The target was the PTS EIIB type-4 domain-containing protein from Lactobacillaceae.

Target sequence: MITLFRIDDRLIHGQVAMAWSRAAKADVIIAVDNTAANNKVQKMALMMAKPSGVGVEIVDTKNFPDIFYKYKHKNVMLVVGNPIEAKTIIDGLDKDTNFAVNLGNLKSGEKKERISESIYVTPEEKDSLNQIKDMGIKIFIQGTPTSKKVYY

Starting nanobody, numbered sequentially along its chain: QVQLVETGGGLVQPGGSLRLSCTASGFTFSWYPMNWVRQAPGKGLEWLSSILASSGIPTYADSVKGRFTISRDNAKNTLYLQMNSLQPDDTAVYFCARASFNARSDGFAYWGQGTQVTVSS

In silico complex, binder last:
């Protein structure tokens, strides 16, 4: 069961990951990022950052279905590195799957629009967020569990 | 809407072989593990085999291990069951089934109508 669906380009980031995994009552964090999953050094660094007492899986969108099935009876914190891959995951899920999307962190960069303090998006990423919203899925901006929640 | 349609059932002699097909529509087939289940006359449902979505790793019930082979073709949205060394006790209605990823659902949420397999002299 997905207890948190978060978009965060850091994937697993220190105290933020620990706070969110605790708030989500997560048994496992499944981090989905097509770049990180296929980069041995980045994958190793993310494994070293895992919260104590919580499992971690780092996968690409292709292998996500098998890993998600492995944990179907567990509390899953799903963290996706960008809105485009998040849309891909959502398109594969059943329409009656009930969750909101936490928009947690997307760093600044070239050709990015700032939509909130820590949320910068390309036009394509913004289009993916709008498509998710058009599917009736609520998107909320919240960096940490104690921060104010703002709906996108 | 999720739809599953089984074909390939029929009458076969003991020791014979049969291949079942299940055509899927209304969902992203390549994302979901698929299953075969049967119901013999006067008996409950018996899980036979599962196959993972991406890796294609199969699992089998002890009653069919070594005789049945599950496979899938994600490009054709089709699940298969190759059944060899069939015996009269294999006579049943055979269903393909898919789980929901809802944690409250331990069973299968979506079923085909089934296909009859009869093993008789």
């Amino acid at each position: 069961m997905i207890t948190l669906f978060r978009i965060d380009d850091r994937l697993i980031h220190g105290q933020v990951a620990m706070a969110w995994s605790r708030a989500a009552k997560a048994d496992v964090i499944i981090a989905v990022d097509n770049t990180a999953a296929n980069n041995k050094v980045q994958k190793m660094a993310l494994m070293m950052a895992k919260p104590s007492g919580v499992g971690v899986e780092i996968v690409d969108t292709k292998n996500f279905p098998d890993i998600f099935y492995k944990y179907k009876h567990k509390n899953v914190m799903l963290v996706v590195g960008n809105p485009i891959e998040a849309k891909t995951i959502i398109d594969g899920l059943d329409k009656d799957t009930n969750f909101a999307v936490n928009l947690g962190n997307l760093k600044s960069g070239e050709k990015k629009e700032r939509i909130s303090e820590s949320i910068y998006v390309t036009p394509e990423e913004k289009d993916s967020l709008n498509q998710i919203k058009d599917m009736g899925i609520k998107i909320f901006i919240q960096g940490t569990p104690t921060s104010k929640k703002v709906y996108y | 809407q999720v739809q599953l349609v089984e074909t390939g059932g029929g009458l076969v002699q003991p020791g014979g072989s049969l291949r079942l097909s299940c055509t899927a529509s209304g969902f992203t087939f390549s994302w979901y593990p698929m299953n075969w289940v049967r119901q013999a006359p006067g008996k409950g449902l018996e899980w036979l085999s599962s196959i993972l979505a991406s890796s294609g790793i199969p699992t089998y019930a002890d009653s069919v291990k070594g005789r049945f082979t599950i496979s899938r073709d994600n490009a054709k949205n089709t699940l298969y069951l190759q059944m060899n060394s069939l015996q009269p006790d294999d006579t049943a209605v055979y269903f393909c089934a898919r789980a929901s990823f809802n944690a409250r659902s331990d069973g299968f949420a979506y079923w085909g109508q089934g296909t009859q397999v009869t093993v008789s002299s």

The structures and binding effects described here, however plausible, were computed and not measured.

The first variant put arginine in place of the binder's Ala53, in CDR2, and was predicted to impair binding severely. The alanine's backbone had hydrogen-bonded to the target's Asp66, whereas with arginine the complex could not be modelled reliably. A long side chain may not have fitted so close to the target's helix.

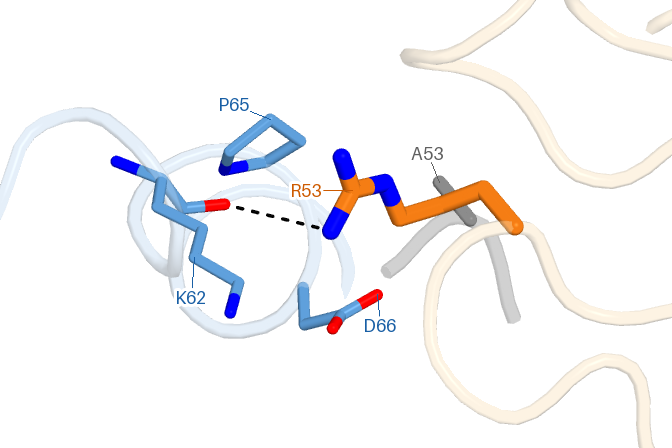
Arginine (new side chain, orange) in place of Ala53 (old side chain, gray), with the target's Lys62, Pro65 and Asp66 in blue. Each close-up shows one of several predicted models, with close polar atoms joined by dashes; a bond that most other predictions lack is treated as absent in the text.

Glycine in place of Ser54, in CDR2, underperformed the starting design in silico. It kept the backbone hydrogen bond to the target's Asp66 but lost serine's bond to the backbone of Lys62, while the binder's Asp106 came to rest against the target's His73. The lost bond need not have been the cause, since glycine can also loosen a loop.

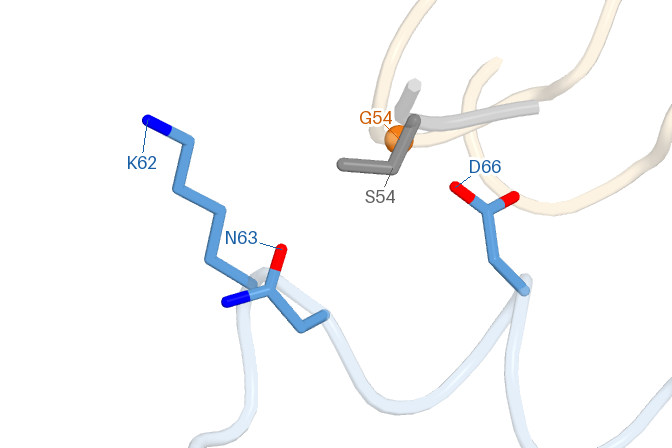
Glycine in place of Ser54, with the target's Lys62, Asn63 and Asp66.

Threonine in place of Ile57, also in CDR2, left predicted binding about the same. Neither residue made lasting contact with the target, which probably explained the tolerance. The binder's Asn102 gained packing against the target's Thr97, and its Leu52 lost contact with the target's Tyr69. The swap was not kept.

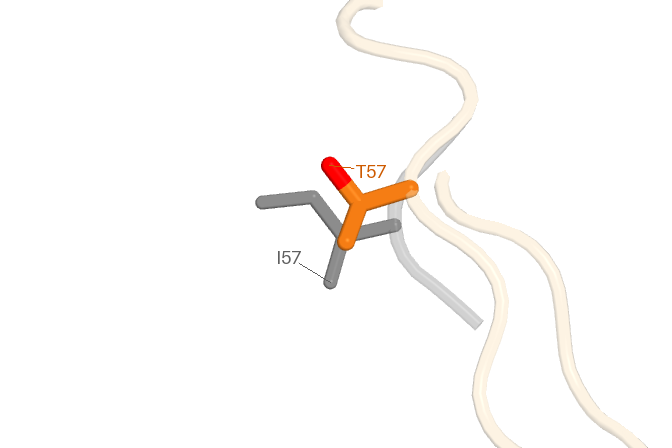
Threonine in place of Ile57, with no target residue near enough to be drawn.

With arginine in place of Tyr32, in CDR1, the nanobody underperformed in silico. Tyrosine had both hydrogen-bonded to and lain against the target's Gly92 and Asp94. Arginine kept the bond to Gly92 and formed a salt bridge with Asp94, but lost the packing. The binder also gained a backbone bond from Phe101 to Asp94 and lost its Leu52 contact with the target's Tyr69. Charge pairing apparently did not make up for the ring's fit.

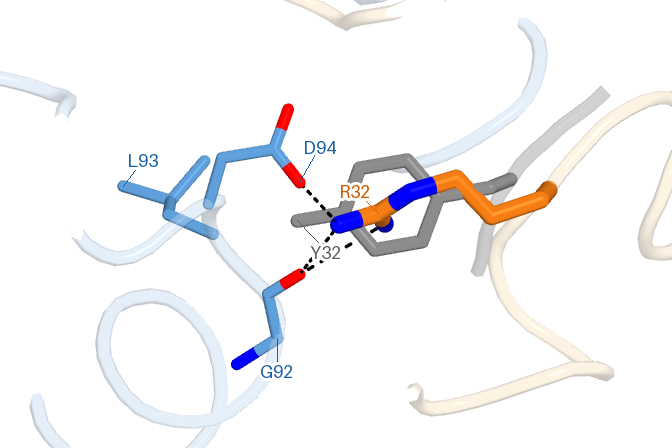
Arginine in place of Tyr32, beside the target's Gly92, Leu93 and Asp94.

Leucine in place of Ala53, together with aspartate in place of Ser54, was predicted to impair binding greatly. Both original residues had bonded through their backbones to the target's Asp66, and the variant gave no trustworthy bound structure. Leucine's bulk or repulsion between the two aspartates could have been responsible, but their effects could not be separated.

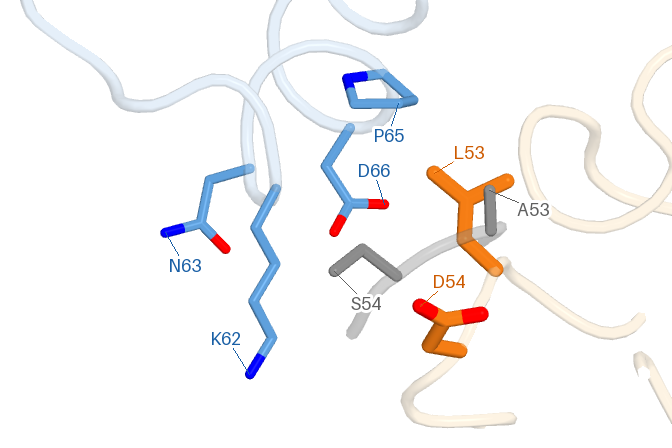
Leucine in place of Ala53 and aspartate in place of Ser54, with the target's Lys62, Asn63, Pro65 and Asp66.

Isoleucine in place of Trp31, in CDR1, underperformed by a wide margin in silico. Tryptophan had covered a largely nonpolar patch formed by the target's Phe64, Pro65, Thr88, Ile89 and Gly92. With isoleucine, the nanobody's placement became uncertain, suggesting that a short, branched side chain could not anchor it there.

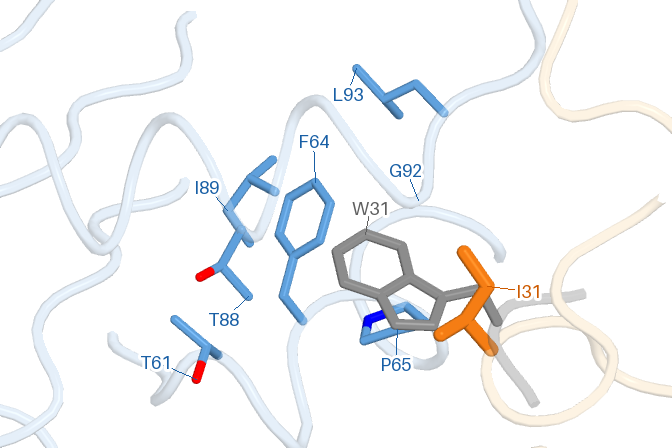
Isoleucine in place of Trp31, among target residues including Phe64, Pro65, Thr88, Ile89 and Gly92.

Isoleucine in place of Leu52, in CDR2, was predicted to impair binding sharply. Leucine had rested on the target's Asp66 and Tyr69, whereas isoleucine only grazed Asp66. The binder's Ser54 also lost its bond to the target's Lys62, and the adjacent Ser55 lost both bonds to Asp66. Moving the side chain's branch closer to the backbone seemed to disturb much of the loop.

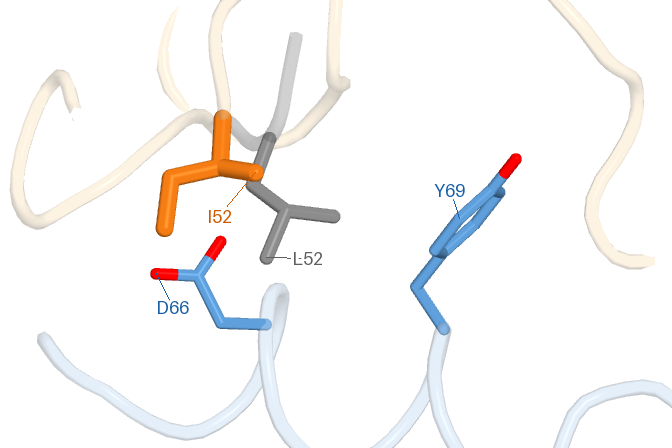
Isoleucine in place of Leu52, with the target's Asp66 and Tyr69.

Arginine in place of Ala103, in CDR3, performed on a par with the running best in silico. Neither side chain engaged the target consistently. New packing elsewhere, of the binder's Thr28 and Trp31 against the target's Gly92 and Leu93 respectively, brought no evident benefit, and the swap was dropped.

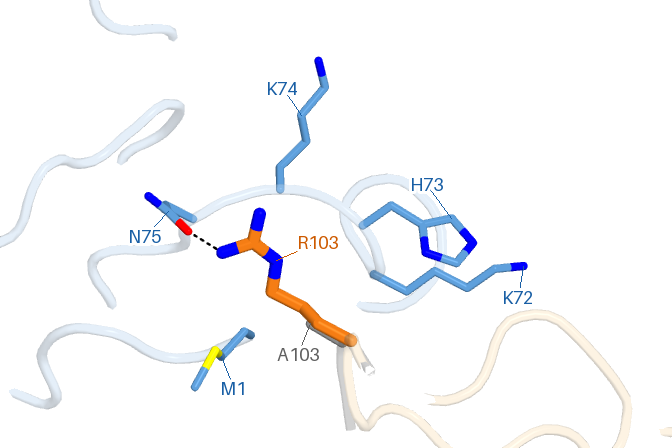
Arginine in place of Ala103, with the target's Met1, Lys72, His73, Lys74 and Asn75.

A variant with arginine in place of Ser55, in CDR2, heavily underperformed in silico. Serine had held the target's Asp66 through both backbone and side chain, and arginine retained only the backbone bond. Although the binder's Ser54 picked up a bond to Asp66, a small hydroxyl at position 55 appeared to suit that carboxylate better than a long, positive side chain.

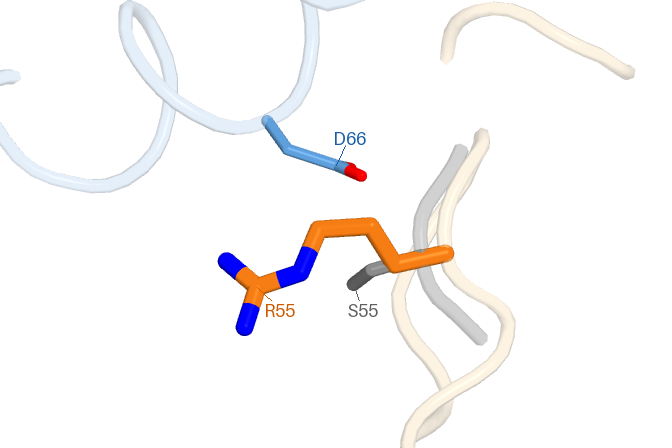
Arginine in place of Ser55, next to the target's Asp66.

Phenylalanine in place of Trp31 was predicted to improve binding, and this variant replaced the starting design as the running best. The smaller ring gave up the target's Thr88 but still covered Phe64, Pro65, Ile89 and Gly92, and the binder's Thr28 gained packing against Gly92. Phenylalanine may have preserved a flat aromatic face while letting CDR1 settle more snugly.

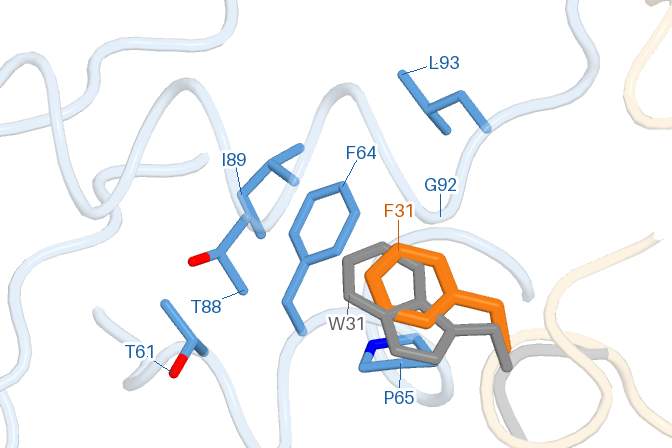
Phenylalanine in place of Trp31, among target residues including Phe64, Pro65, Thr88, Ile89 and Gly92.

Leucine in place of the new Phe31 greatly underperformed the running best in silico. It reached the target's Pro65 and Gly92 but no longer Phe64 or Ile89. The binder's Thr28 also lost its packing against Gly92 and a hydrogen bond to the backbone of the target's Asp91. Together with the isoleucine result, this suggested that the patch needed an aromatic ring and that hydrophobicity alone was insufficient.

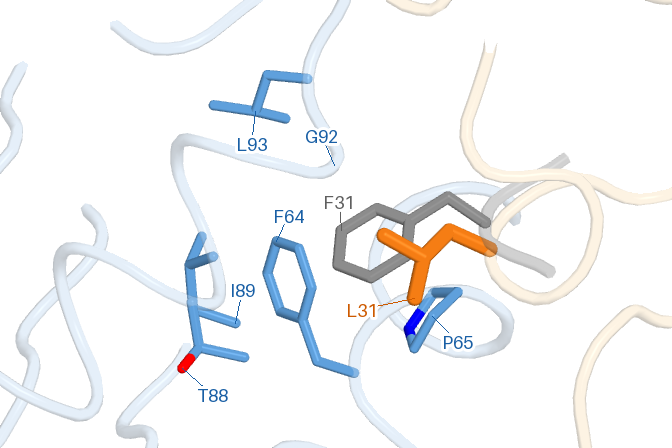
Leucine in place of Phe31, with target residues including Phe64, Pro65, Ile89 and Gly92.

For glutamate in place of Ser54, the prediction was strongly impaired binding. Glutamate kept the backbone bond to the target's Asp66 and traded serine's bond to the Lys62 backbone for packing and a salt bridge with that lysine. These contacts did not explain the result, though a larger, negative side chain near Asp66 may have been costly.

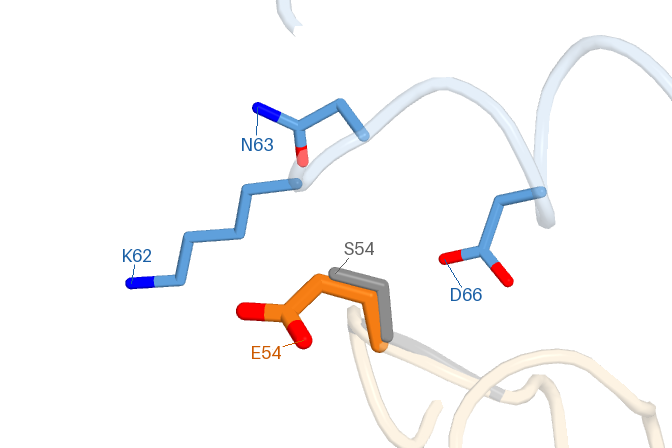
Glutamate in place of Ser54, with the target's Lys62, Asn63 and Asp66.

Proline in place of Ser54 underperformed badly in silico. It touched the target's Lys62 and Asp66 but made neither of serine's hydrogen bonds. Proline has no backbone amide hydrogen to donate to Asp66, which was a likely cause, and its rigid ring may also have strained the loop.

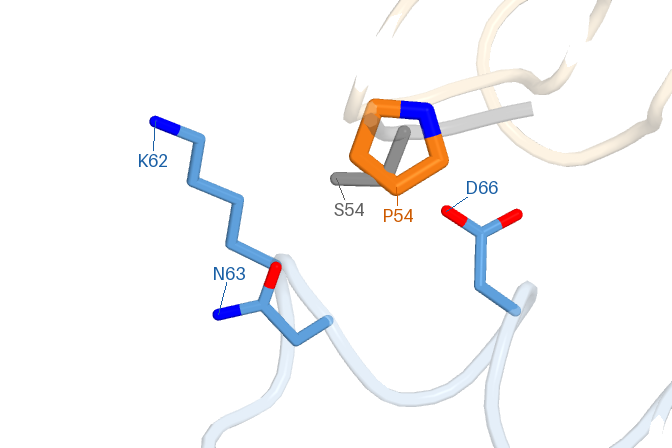
Proline in place of Ser54, with the target's Lys62, Asn63 and Asp66.

Phenylalanine in place of Pro33 in CDR1, combined with threonine in place of Asp106 in CDR3, was predicted to impair binding. Phenylalanine lay against the target's Tyr69 as proline had, while threonine lost aspartate's hydrogen bond to the target's His73 and found no stable replacement. Either that loss or a change in the shape of CDR1 might have been to blame.

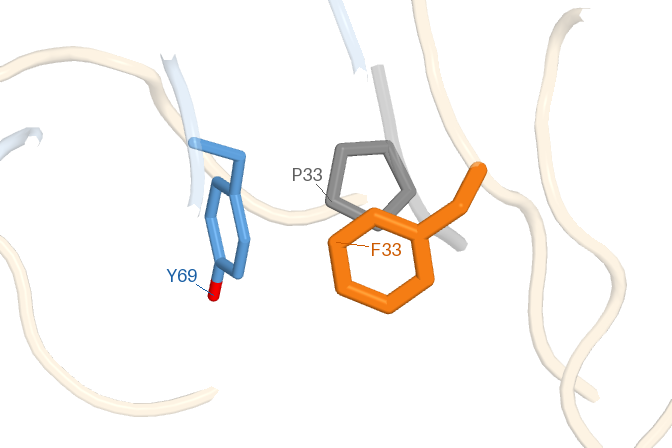
Phenylalanine in place of Pro33, beside the target's Tyr69.

Alanine in place of Ser54 in CDR2, combined with tyrosine in place of Phe101 in CDR3, outperformed the running best in silico. Alanine kept the backbone bond to the target's Asp66 without the bond to Lys62. Tyrosine preserved packing against the target's Phe68 and Tyr69 and extended it to Lys72, while the binder's Tyr32 lost its bond to the target's Gly92 backbone. Neither swap could be credited alone, but the serine hydroxyl was evidently dispensable in this setting. Both were carried forward with Phe31.

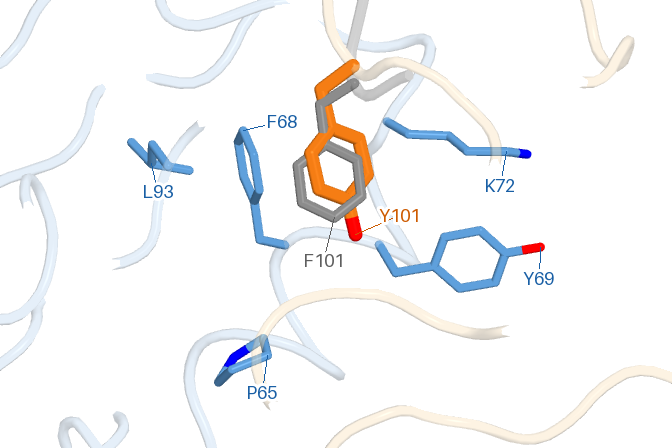
Tyrosine in place of Phe101, with target residues including Phe68, Tyr69 and Lys72.

Glutamate in place of Ala99, in CDR3, was predicted to improve binding further and was kept. Alanine had made no persistent contact, whereas glutamate hydrogen-bonded to and leaned against the target's Tyr69 and formed a salt bridge with Lys72. The longer, acidic side chain seemed to gain enough to outweigh the loss of the bond between the binder's Asp106 and the target's His73.

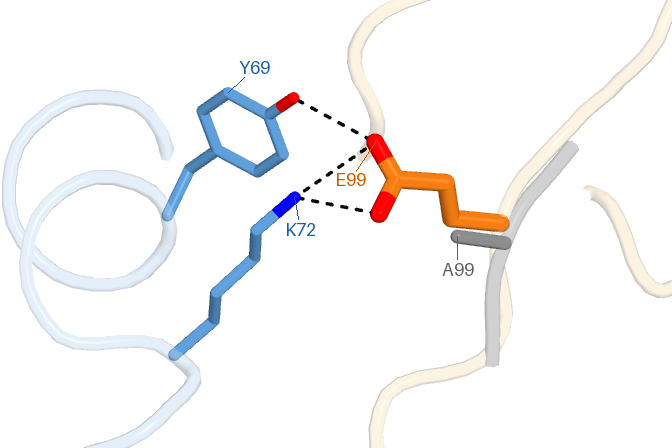
Glutamate in place of Ala99, with the target's Tyr69 and Lys72.

The best design overall carried phenylalanine in place of Trp31, alanine in place of Ser54, glutamate in place of Ala99 and tyrosine in place of Phe101. It far outperformed the starting nanobody in silico, and its interface was modelled with confidence.

Final sequence: QVQLVETGGGLVQPGGSLRLSCTASGFTFSFYPMNWVRQAPGKGLEWLSSILAASGIPTYADSVKGRFTISRDNAKNTLYLQMNSLQPDDTAVYFCARESYNARSDGFAYWGQGTQVTVSS

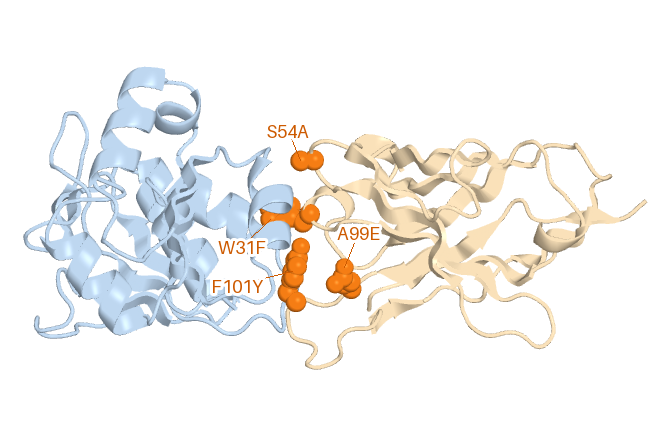
The whole final complex, with the target in pale blue, the binder in pale orange and the side chains that differ from the start as orange spheres.

In CDR1, the predictions favored an aromatic ring at position 31, preferably phenylalanine, over the target's Phe64, Pro65, Ile89 and Gly92, and tyrosine at position 32 bonded to the target's Asp94. In CDR2, they favored leucine at 52 followed by small residues whose backbones could bond to the target's Asp66: alanine at 53, alanine or serine at 54, and serine at 55, which added a side-chain bond. In CDR3, they favored glutamate at 99 and an aromatic residue at 101, facing the target's Tyr69 and Lys72. The binder's unchanged Thr28, Pro33, Arg98 and Asn102 completed the modelled interface, with Arg98 salt-bridged to the target's Asp94.

The predictions argued against aliphatic residues at binder position 31, isoleucine at 52, bulky or charged residues at 53 to 55, and glycine or proline at 54. A new salt bridge accompanied better predicted binding at the previously idle position 99, but worse where it displaced existing contacts at 32 and 54.